The target is the transcription elongation factor GreAB from Burkholderiales, possibly a single domain of it.

Target sequence: MSTDPSGERLLTELDHVRLNRLLGRHHQPDLDEVLAQTAVVASHEVTADTVTMNSRVEVSELASGRRQILTLCYPQDADPAQARISVLSPAGAALIGRRAGSLVTWQQPGGQVARVHLLRILFQPEASGDYLA

Starting nanobody, numbered sequentially along the chain rather than by an antibody scheme: EVQLVESGGGTVQPGGSLRLSCEVSGTISRITYMGWDRQAPGKQRELVATIVADGSIGYADSVKGRFAISRDKDKNTVYLEMNNLKPEDTAVYYCDVSAILRGTGRIASSWGQGTQVTVSS

Predicted starting complex, target first:
Amino acid sequence: MSTDPSGERLLTELDHVRLNRLLGRHHQPDLDEVLAQTAVVASHEVTADTVTMNSRVEVSELASGRRQILTLCYPQDADPAQARISVLSPAGAALIGRRAGSLVTWQQPGGQVARVHLLRILFQPEASGDYLA
Amino acid sequence: EVQLVESGGGTVQPGGSLRLSCEVSGTISRITYMGWDRQAPGKQRELVATIVADGSIGYADSVKGRFAISRDKDKNTVYLEMNNLKPEDTAVYYCDVSAILRGTGRIASSWGQGTQVTVSS
């Protein structure tokens, strides 16, 4: 029985292919594990409450209740000032493929564990009909 | 759409208790989260308590140990039990819900109209 707090993941076929190519050039063991264990579906089959690449999501910190809006993106598009976080970051790897309504955790630099509720998906490319994003 | 009806607010003395409720209705296939925010006069809205679909619960530091959130899945109702109330808890309390709509599968979010809680000595 698994004790892993990260939970099950669902990726689109496109995200799965692109993330595997990304990991051919980068080291991120959490994301490696996600890709090894994830379920994969066609882009038109992914549910609207699933975090996909380029999704914009709202989270809240369990400790403080502070809300935050994030966009999950590929590293070349990352921009911390606009809350665009790389999928290679600990937070990005923890969020990709998770469903809204989940507890999501990751280890921060410095060793502390972040805990957030993934409250909602504000924008998902697939739900907007963009299967190539 | 998602519709919310909040109730249970009122005026109590410090140390008192209130129970807020929020009944959620609409064309819903799945509620992703339910929670409570509050806004005191002249202050920004703050999250108070959250319960998400997987059952995980979170509280703001200012209410931990005093407030308890729970839900009744049969009635799509979320509750906030507020104990040992303090004057700084005085605010309008808003129910906050996110859900997946039946038919379209799209996400909808809604806030209630708010219920006043006043804690006065």
């Amino acid at each position: 029985m698994s004790t892993d707090p990260s939970g099950e993941r669902l990726l689109t076929e496109l995200d799965h292919v692109r993330l595997n190519r990304l990991l051919g050039r980068h080291h991120q063991p959490d994301l490696d594990e996600v890709l090894a264990q994830t379920a994969v579906v066609a882009s038109h089959e992914v549910t609207a409450d699933t975090v996909t690449m380029n999704s914009r999501v709202e989270v809240s910190e369990l400790a403080s209740g502070r809300r935050q809006i994030l966009t999950l993106c590929y590293p070349q598009d990352a921009d911390p000032a606009q809350a665009r976080i790389s999928v290679l970051s600990p937070a990005g790897a923890a969020l990709i493929g998770r469903r809204a309504g989940s507890l999501v955790t990751w280890q921060q630099p410095g060793g502390q564990v972040a805990r957030v509720h993934l409250l909602r998906i504000l924008f998902q490319p697939e739900a907007s009909g963009d299967y190539l994003a | 759409e998602v519709q919310l009806v909040e109730s249970g607010g009122g005026t109590v003395q410090p140390g008192g208790s209130l129970r807020l409720s929020c009944e959620v209705s609409g064309t819903i296939s799945r509620i992703t989260y339910m929670g409570w925010d509050r806004q005191a006069p002249g202050k920004q809205r703050e999250l108070v308590a959250t319960i998400v679909a997987d059952g995980s619960i979170g509280y703001a530091d200012s209410v931990k140990g005093r407030f308890a959130i729970s839900r009744d899945k049969d009635k799509n109702t979320v509750y906030l039990e507020m104990n040992n109330l303090k004057p700084e808890d005085t605010a309008v309390y808003y129910c906050d819900v996110s859900a997946i709509l039946r038919g379209t599968g799209r996400i909808a979010s809604s806030w209630g109209q708010g219920t006043q809680v006043t804690v006065s000595s």

Every structure and binding outcome here is a computed prediction, and none has been measured in an experiment.

## Step 1: Changes across the three CDRs

What does T32G/V52I/I57T/T104K do to the starting nanobody? In CDR1, T32 rests against target A100. In CDR2, V52 packs against target G101 and H117, while I57 only grazes L62 and H117. T104, in CDR3, has no lasting contact.

Predicted affinity rises, and this design becomes the reference, the best so far and the base for further changes. I52 reaches target S102 and L103 as well as G101 and H117, so its extra carbon may fill that patch better. G32 and T57 hardly meet the target, and K104 stays clear. Binder A53 and D54 lose their backbone hydrogen bonds to target G101, while framework D61 and K64 gain hydrogen bonds to the backbone of target S64 and A63. No one change can be given the credit.

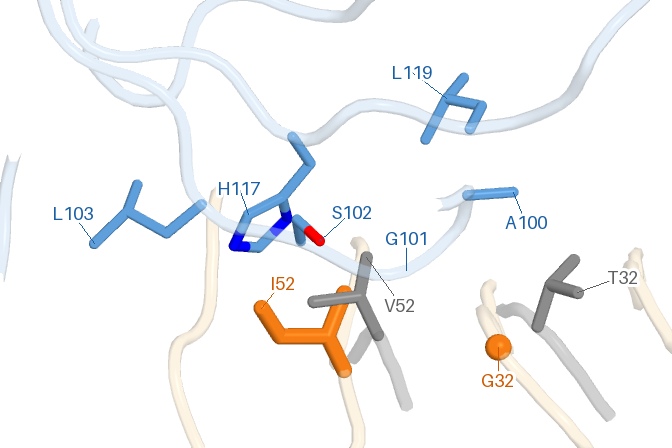
V52I and T32G near target A100, G101, L103 and H117, with old side chains gray, new ones orange and target residues blue. Only one of the repeated predictions is pictured each time, with dashes for its possible hydrogen bonds; the text counts only contacts that most of the models share.

## Step 2: Position 30 in CDR1

How does R30T fare? Binder R30 forms a salt bridge with target D49, hydrogen-bonds to the backbone of A100 and lies against R99, despite their like charges.

The variant is expected to be a weaker binder and is dropped. T30 makes no lasting contact, probably because it lacks the reach and charge to engage D49. Arginine's contacts seem to outweigh any repulsion from R99.

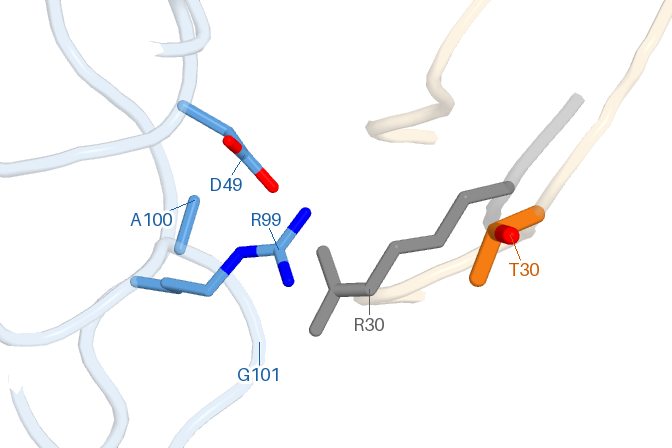
R30T beside target D49, R99, A100 and G101.

## Step 3: Position 96 in CDR3

What happens with D96E, which keeps the charge and adds one carbon? Binder D96 forms salt bridges with target R67 and R120.

Predicted affinity falls sharply, so D96 stays. The variant cannot be placed on the target with confidence. Charge alone appears insufficient: the longer side chain may put the carboxylate out of position for the two arginines.

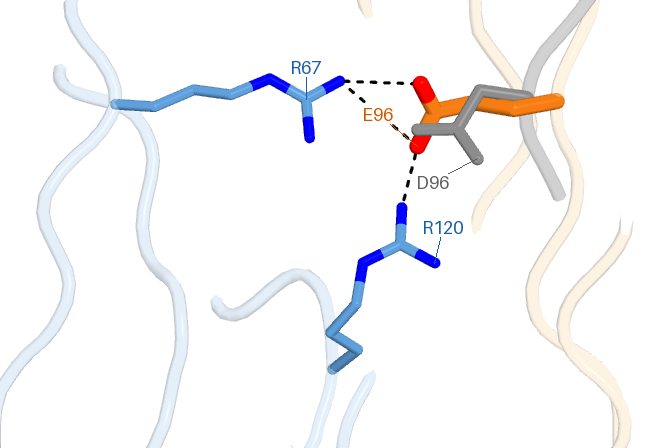
D96E with target R67 and R120.

## Step 4: Position 56 in CDR2

What is the effect of S56E? Binder S56 sits against target H117 and hydrogen-bonds to it.

This change is predicted to be strongly deleterious and is discarded. No reliable complex emerges, so there are no new contacts to inspect. A long, charged glutamate may not fit where the small hydroxyl meets the histidine.

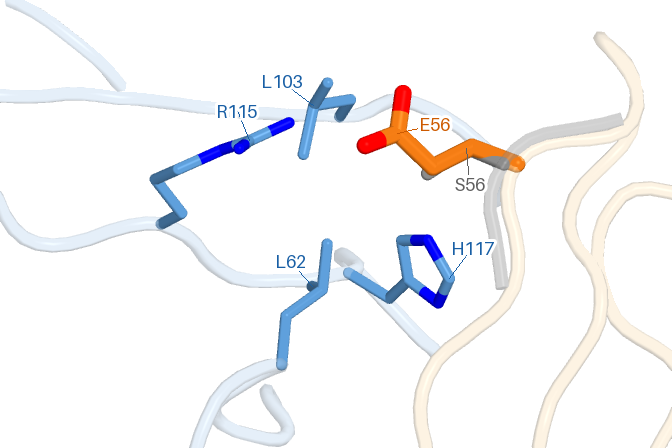
S56E laid onto the earlier design's pose, near target L62, L103, R115 and H117.

## Step 5: Position 59 in CDR2

Does Y59N make a difference? Binder Y59 only brushes the target stretch from L62 to G65.

It is predicted to be neutral, and the reference keeps Y59. N59 makes backbone-to-backbone hydrogen bonds with target L62 and G65. Such bonds need no particular side chain, which may be why the ring can go at no evident cost.

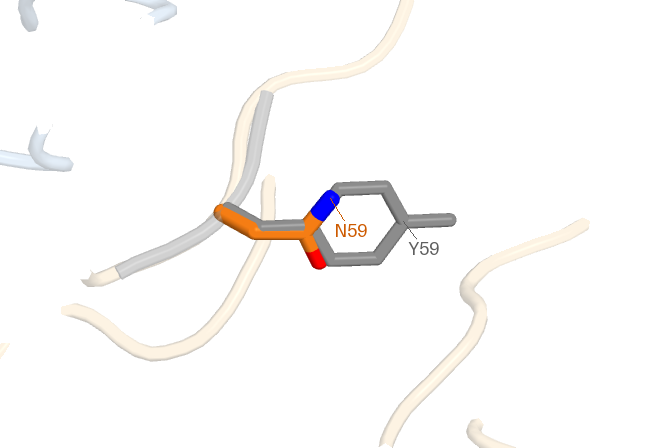
Y59N, with no target residue close enough to be drawn.

## Step 6: Position 57 in CDR2

What comes of T57L? Binder T57 has only marginal contact with target L62 and H117.

Predicted affinity falls, and threonine is retained. L57 is just as marginal against the same two residues, so the contacts do not explain the loss.

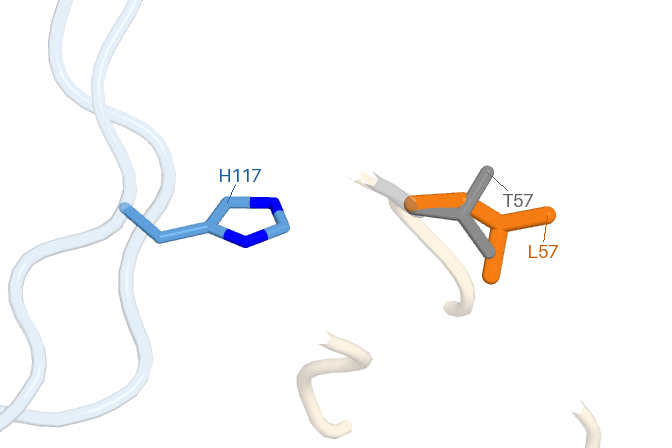
T57L next to target H117.

## Step 7: Aromatic and aliphatic side chains

How does the binder respond to Y33L/I51L/Y59F/V97I? Y33, in CDR1, packs against target L119. The others barely reach the target: I51 at H117, Y59 at L62 to G65, and V97 at R120.

A much weaker binder is expected, and none of the changes is kept. Its position on the target is uncertain. Losing the ring at 33 is a plausible cause, since it had the only firm contact, but the other changes could disturb the nanobody's own packing.

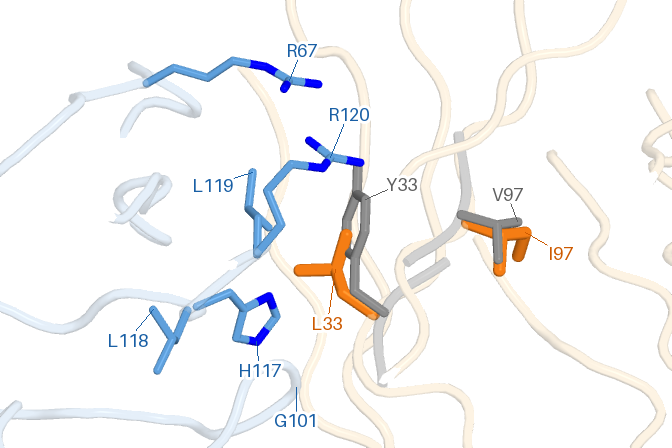
Y33L and V97I laid onto the earlier design's pose, near target R67, H117, L119 and R120.

## Step 8: Position 57 again

And what about T57K? The reference still has T57 skimming target L62 and H117.

Predicted affinity holds level, so the reference is unchanged. K57 also hardly touches those residues. Since lysine matches threonine and leucine does worse, this position may prefer a polar side chain for reasons other than target contact.

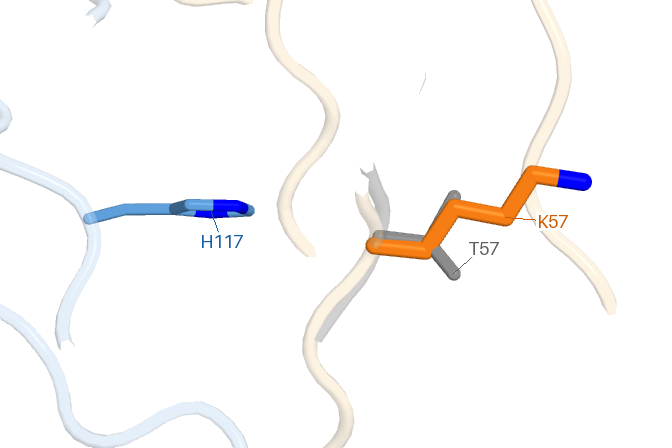
T57K next to target H117.

## Step 9: CDR1 and CDR3 together

Where does R30H/G32R/D96H/I107A lead? Binder R30 pairs with target D49, and D96 with R67 and R120. G32 grazes target A100 and G101, and I107 packs against A48, D49 and I121.

The set is predicted to be highly deleterious and is rejected. It yields no trustworthy binding arrangement. The salt bridges from both 30 and 96 are probably lost, and each position was already sensitive when changed alone, but the four effects cannot be separated.

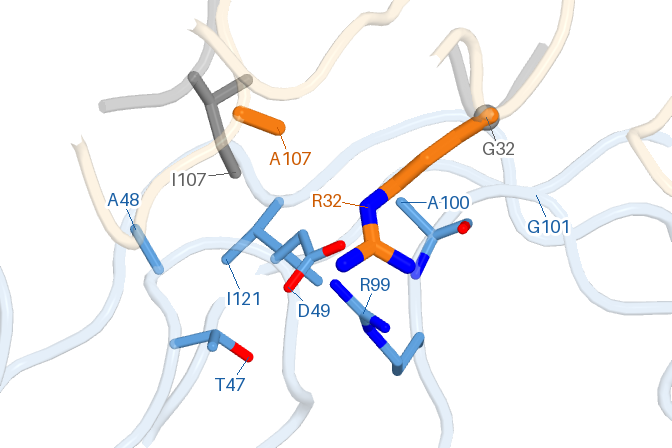
G32R and I107A laid onto the earlier design's pose, near target A48, D49, A100, G101 and I121.

## Step 10: Position 52 in CDR2

What does I52W bring? Binder I52 nestles against target G101, S102, L103 and H117.

Predicted affinity drops steeply, and isoleucine remains. The variant has no dependable placement on the target. A patch that accommodates valine and isoleucine is probably too tight for tryptophan's double ring.

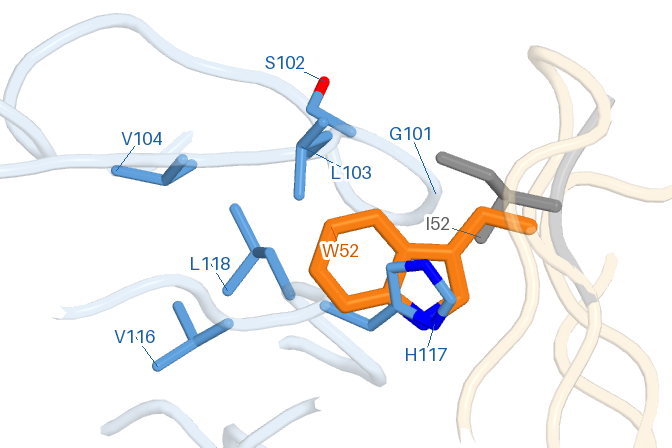
I52W laid onto the earlier design's pose, near target G101, S102, L103 and H117.

## Step 11: Position 58 in CDR2

How does G58L turn out? Binder G58 makes only glancing contact with target L62 and H117.

The result is expected to be a far weaker binder, so glycine stays. No convincing complex is modelled. Glycine may be what lets this part of CDR2 lie close to the target, or it may permit a backbone shape that leucine disfavors.

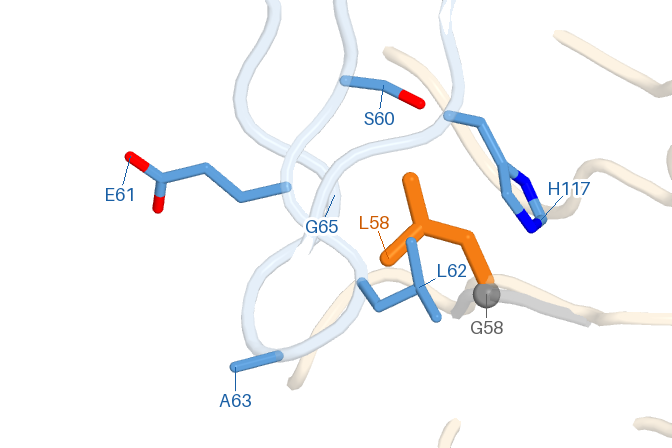
G58L laid onto the earlier design's pose, near target S60, L62, G65 and H117.

## Step 12: Position 109 in CDR3

What follows from S109F? Binder S109 lies against target R120 and hydrogen-bonds to it.

The change is predicted to be deleterious and is not adopted. F109 still packs against R120 but cannot make the side-chain hydrogen bond, which suggests that the hydroxyl is worth more here than added bulk.

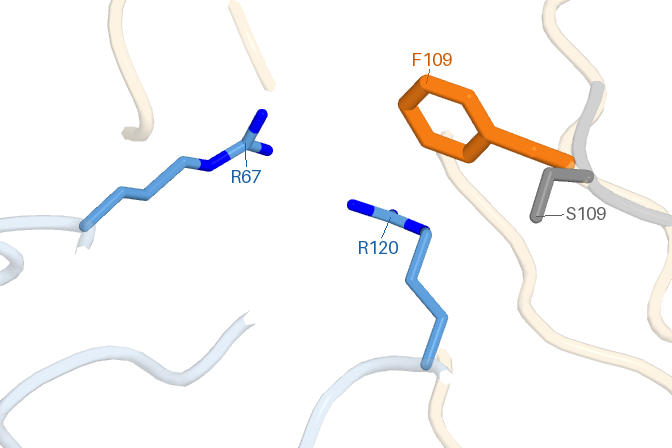
S109F with target R67 and R120.

## Step 13: Positions 30, 58, 105 and 109

What does R30S/G58N/G105P/S109D do? Binder R30 engages target D49, R99 and A100, and S109 hydrogen-bonds to R120. G58 skims target L62 and H117, and G105, in CDR3, skims A48.

Predicted affinity falls a long way, and the reference stands. How the variant would bind is unresolved. Changes at 30, 58 and 109 each hurt alone, albeit with other side chains, and proline may constrain CDR3, so several causes are possible.

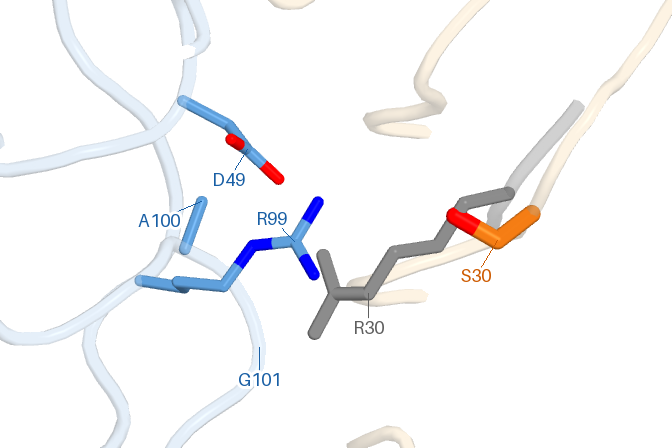
R30S laid onto the earlier design's pose, near target D49, R99, A100 and G101.

## Step 14: Position 33 in CDR1

Does Y33F, which removes only a hydroxyl, matter? In the reference, binder Y33 packs against target L119.

The variant is expected to be a stronger binder and becomes the new reference. F33 packs against both L119 and R120. Without the hydroxyl, the ring may settle more comfortably on the leucine and the arginine's nonpolar stem. Tyrosine also reached R120 in the starting design, though, so that contact is not the whole explanation.

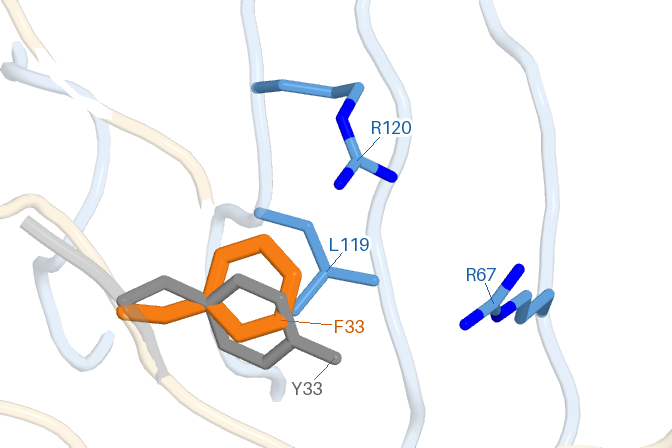
Y33F beside target R67, L119 and R120.

## Step 15: Positions 32, 33, 52 and 107

How does G32T/F33Y/I52V/I107Y compare, with three starting residues restored and one new? Binder G32 grazes target A100 and G101, and F33 lies on L119 and R120. I52 covers G101 to L103 and H117, while I107 meets A48, D49 and I121.

Predicted affinity declines, and the set is left behind. Y107 packs against target D49, A100, R120 and I121 and hydrogen-bonds to the backbone of L119 and I121. T32 regains target A100, and Y33 hydrogen-bonds to R67, but V52 loses S102 and L103. Binder A53 and D54 recover their backbone bonds to target G101, while S56 and Y59 lose theirs to H117, L62 and G65. The reversions may outweigh any benefit from Y107, whose own effect is unknown.

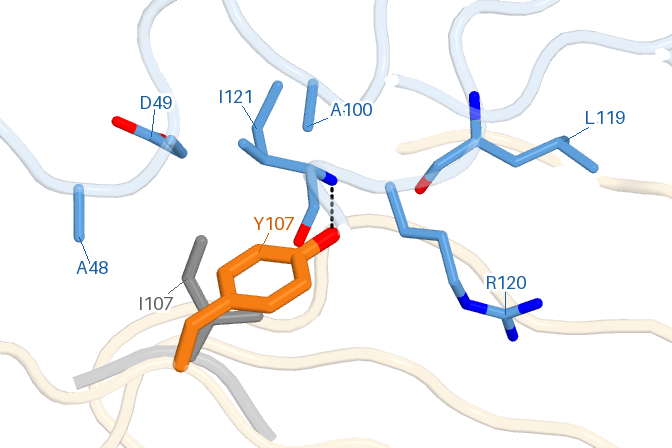
I107Y among target A48, D49, A100, L119, R120 and I121.

## Step 16: Position 106 in CDR3

What happens with R106Y? Binder R106 has no persistent contact with the target.

This change is predicted to be beneficial, and the variant takes over as the reference. Y106 packs against target A48, D49 and I121 and hydrogen-bonds to the backbone of I121. Binder I107 gives up A48 and D49, while A108 now lies against target R120 and hydrogen-bonds to it through its own backbone. The loop seems to rearrange so that tyrosine offers this patch both a ring and a polar tip.

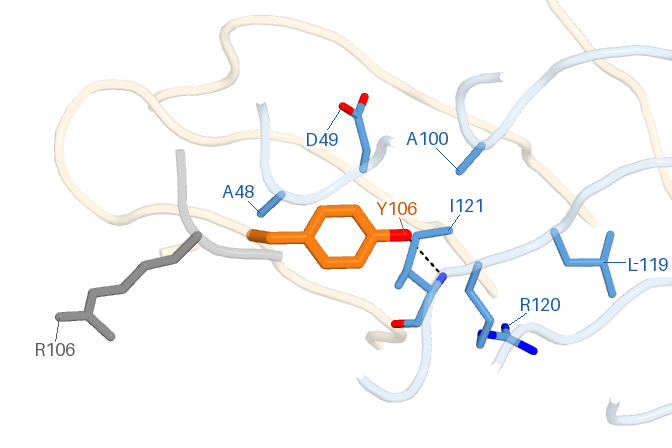
R106Y among target A48, D49, A100, L119, R120 and I121.

## Step 17: CDR2 and CDR3 together

What is the effect of I52T/G58D/I107Y/A108L? Binder I52 packs against target G101 to L103 and H117, and G58 grazes L62 and H117. I107 now has no lasting contact, and A108 holds R120.

Predicted affinity plunges, and no change is carried forward. The modelled complex is too uncertain to interpret. Every variant that replaces G58 has done badly, making it a suspect, though a polar residue at 52 or crowding in CDR3 could contribute.

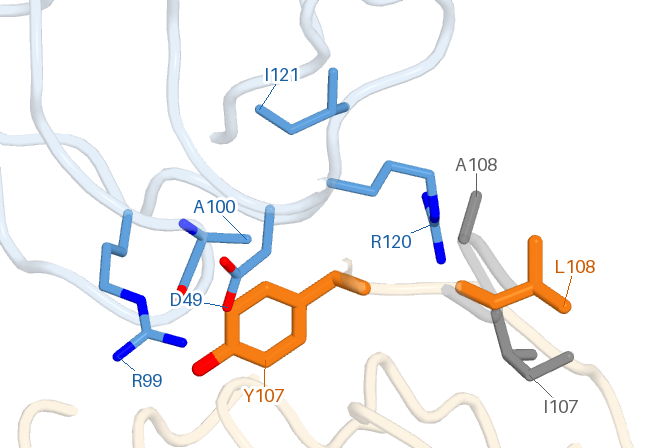
I107Y and A108L laid onto the earlier design's pose, near target D49, A100, R120 and I121.

## Step 18: Position 106 again

How does Y106S fare? Binder Y106 lies against target A48, D49 and I121 and hydrogen-bonds to the I121 backbone.

A weaker binder is expected, so tyrosine stays. S106 scarcely reaches target A48, and binder A108 no longer packs against R120, although D96 regains a salt bridge with R67. A hydroxyl apparently needs the ring's reach and surface to be useful here.

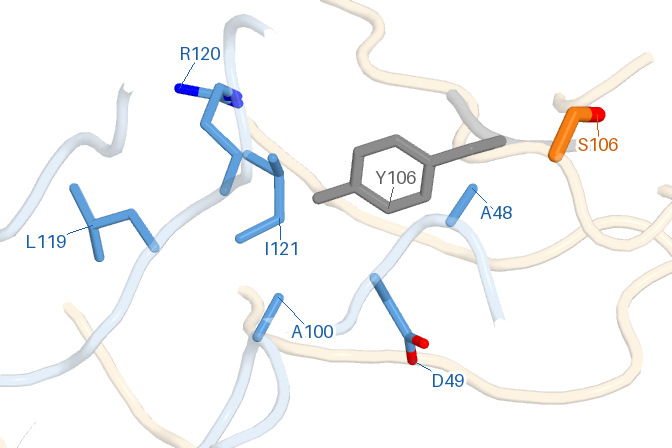
Y106S among target A48, D49, A100, L119, R120 and I121.

## The best design and what the predictions favor

Which design comes out ahead? It is the reference from step 16, carrying T32G/Y33F/V52I/I57T/T104K/R106Y. Its predicted affinity is far above the starting nanobody's, and its interface is modelled with confidence.

Final sequence: EVQLVESGGGTVQPGGSLRLSCEVSGTISRIGFMGWDRQAPGKQRELVATIIADGSTGYADSVKGRFAISRDKDKNTVYLEMNNLKPEDTAVYYCDVSAILRGKGYIASSWGQGTQVTVSS

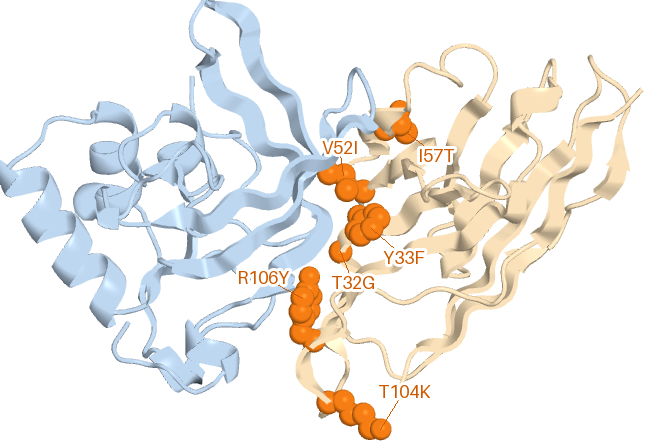
The whole final complex, with the target pale blue, the binder pale orange and side chains that differ from the start as orange spheres.

What does this target want from a binder? The predictions favor matched charges with the right reach: binder R30 for target D49, and the short acid D96 for R120. Framework D37 pairs with target R67, though no step tests it.

They also favor well-sized packing residues: phenylalanine at binder 33 against target L119 and R120, tyrosine at 106 against A48, D49 and I121, and a medium aliphatic residue at 52 against G101 to L103 and H117. Serines at binder 56 and 109 supply hydrogen bonds to target H117 and R120. Binder 59 bonds through its backbone and accepts asparagine, while 57 takes threonine or lysine.

The predictions argue against shortening the binder's side chains at 30 or 106, lengthening the acid at 96, and placing tryptophan at 52, glutamate at 56, leucine at 57 or phenylalanine at 109. They also favor keeping G58, even though it hardly touches the target.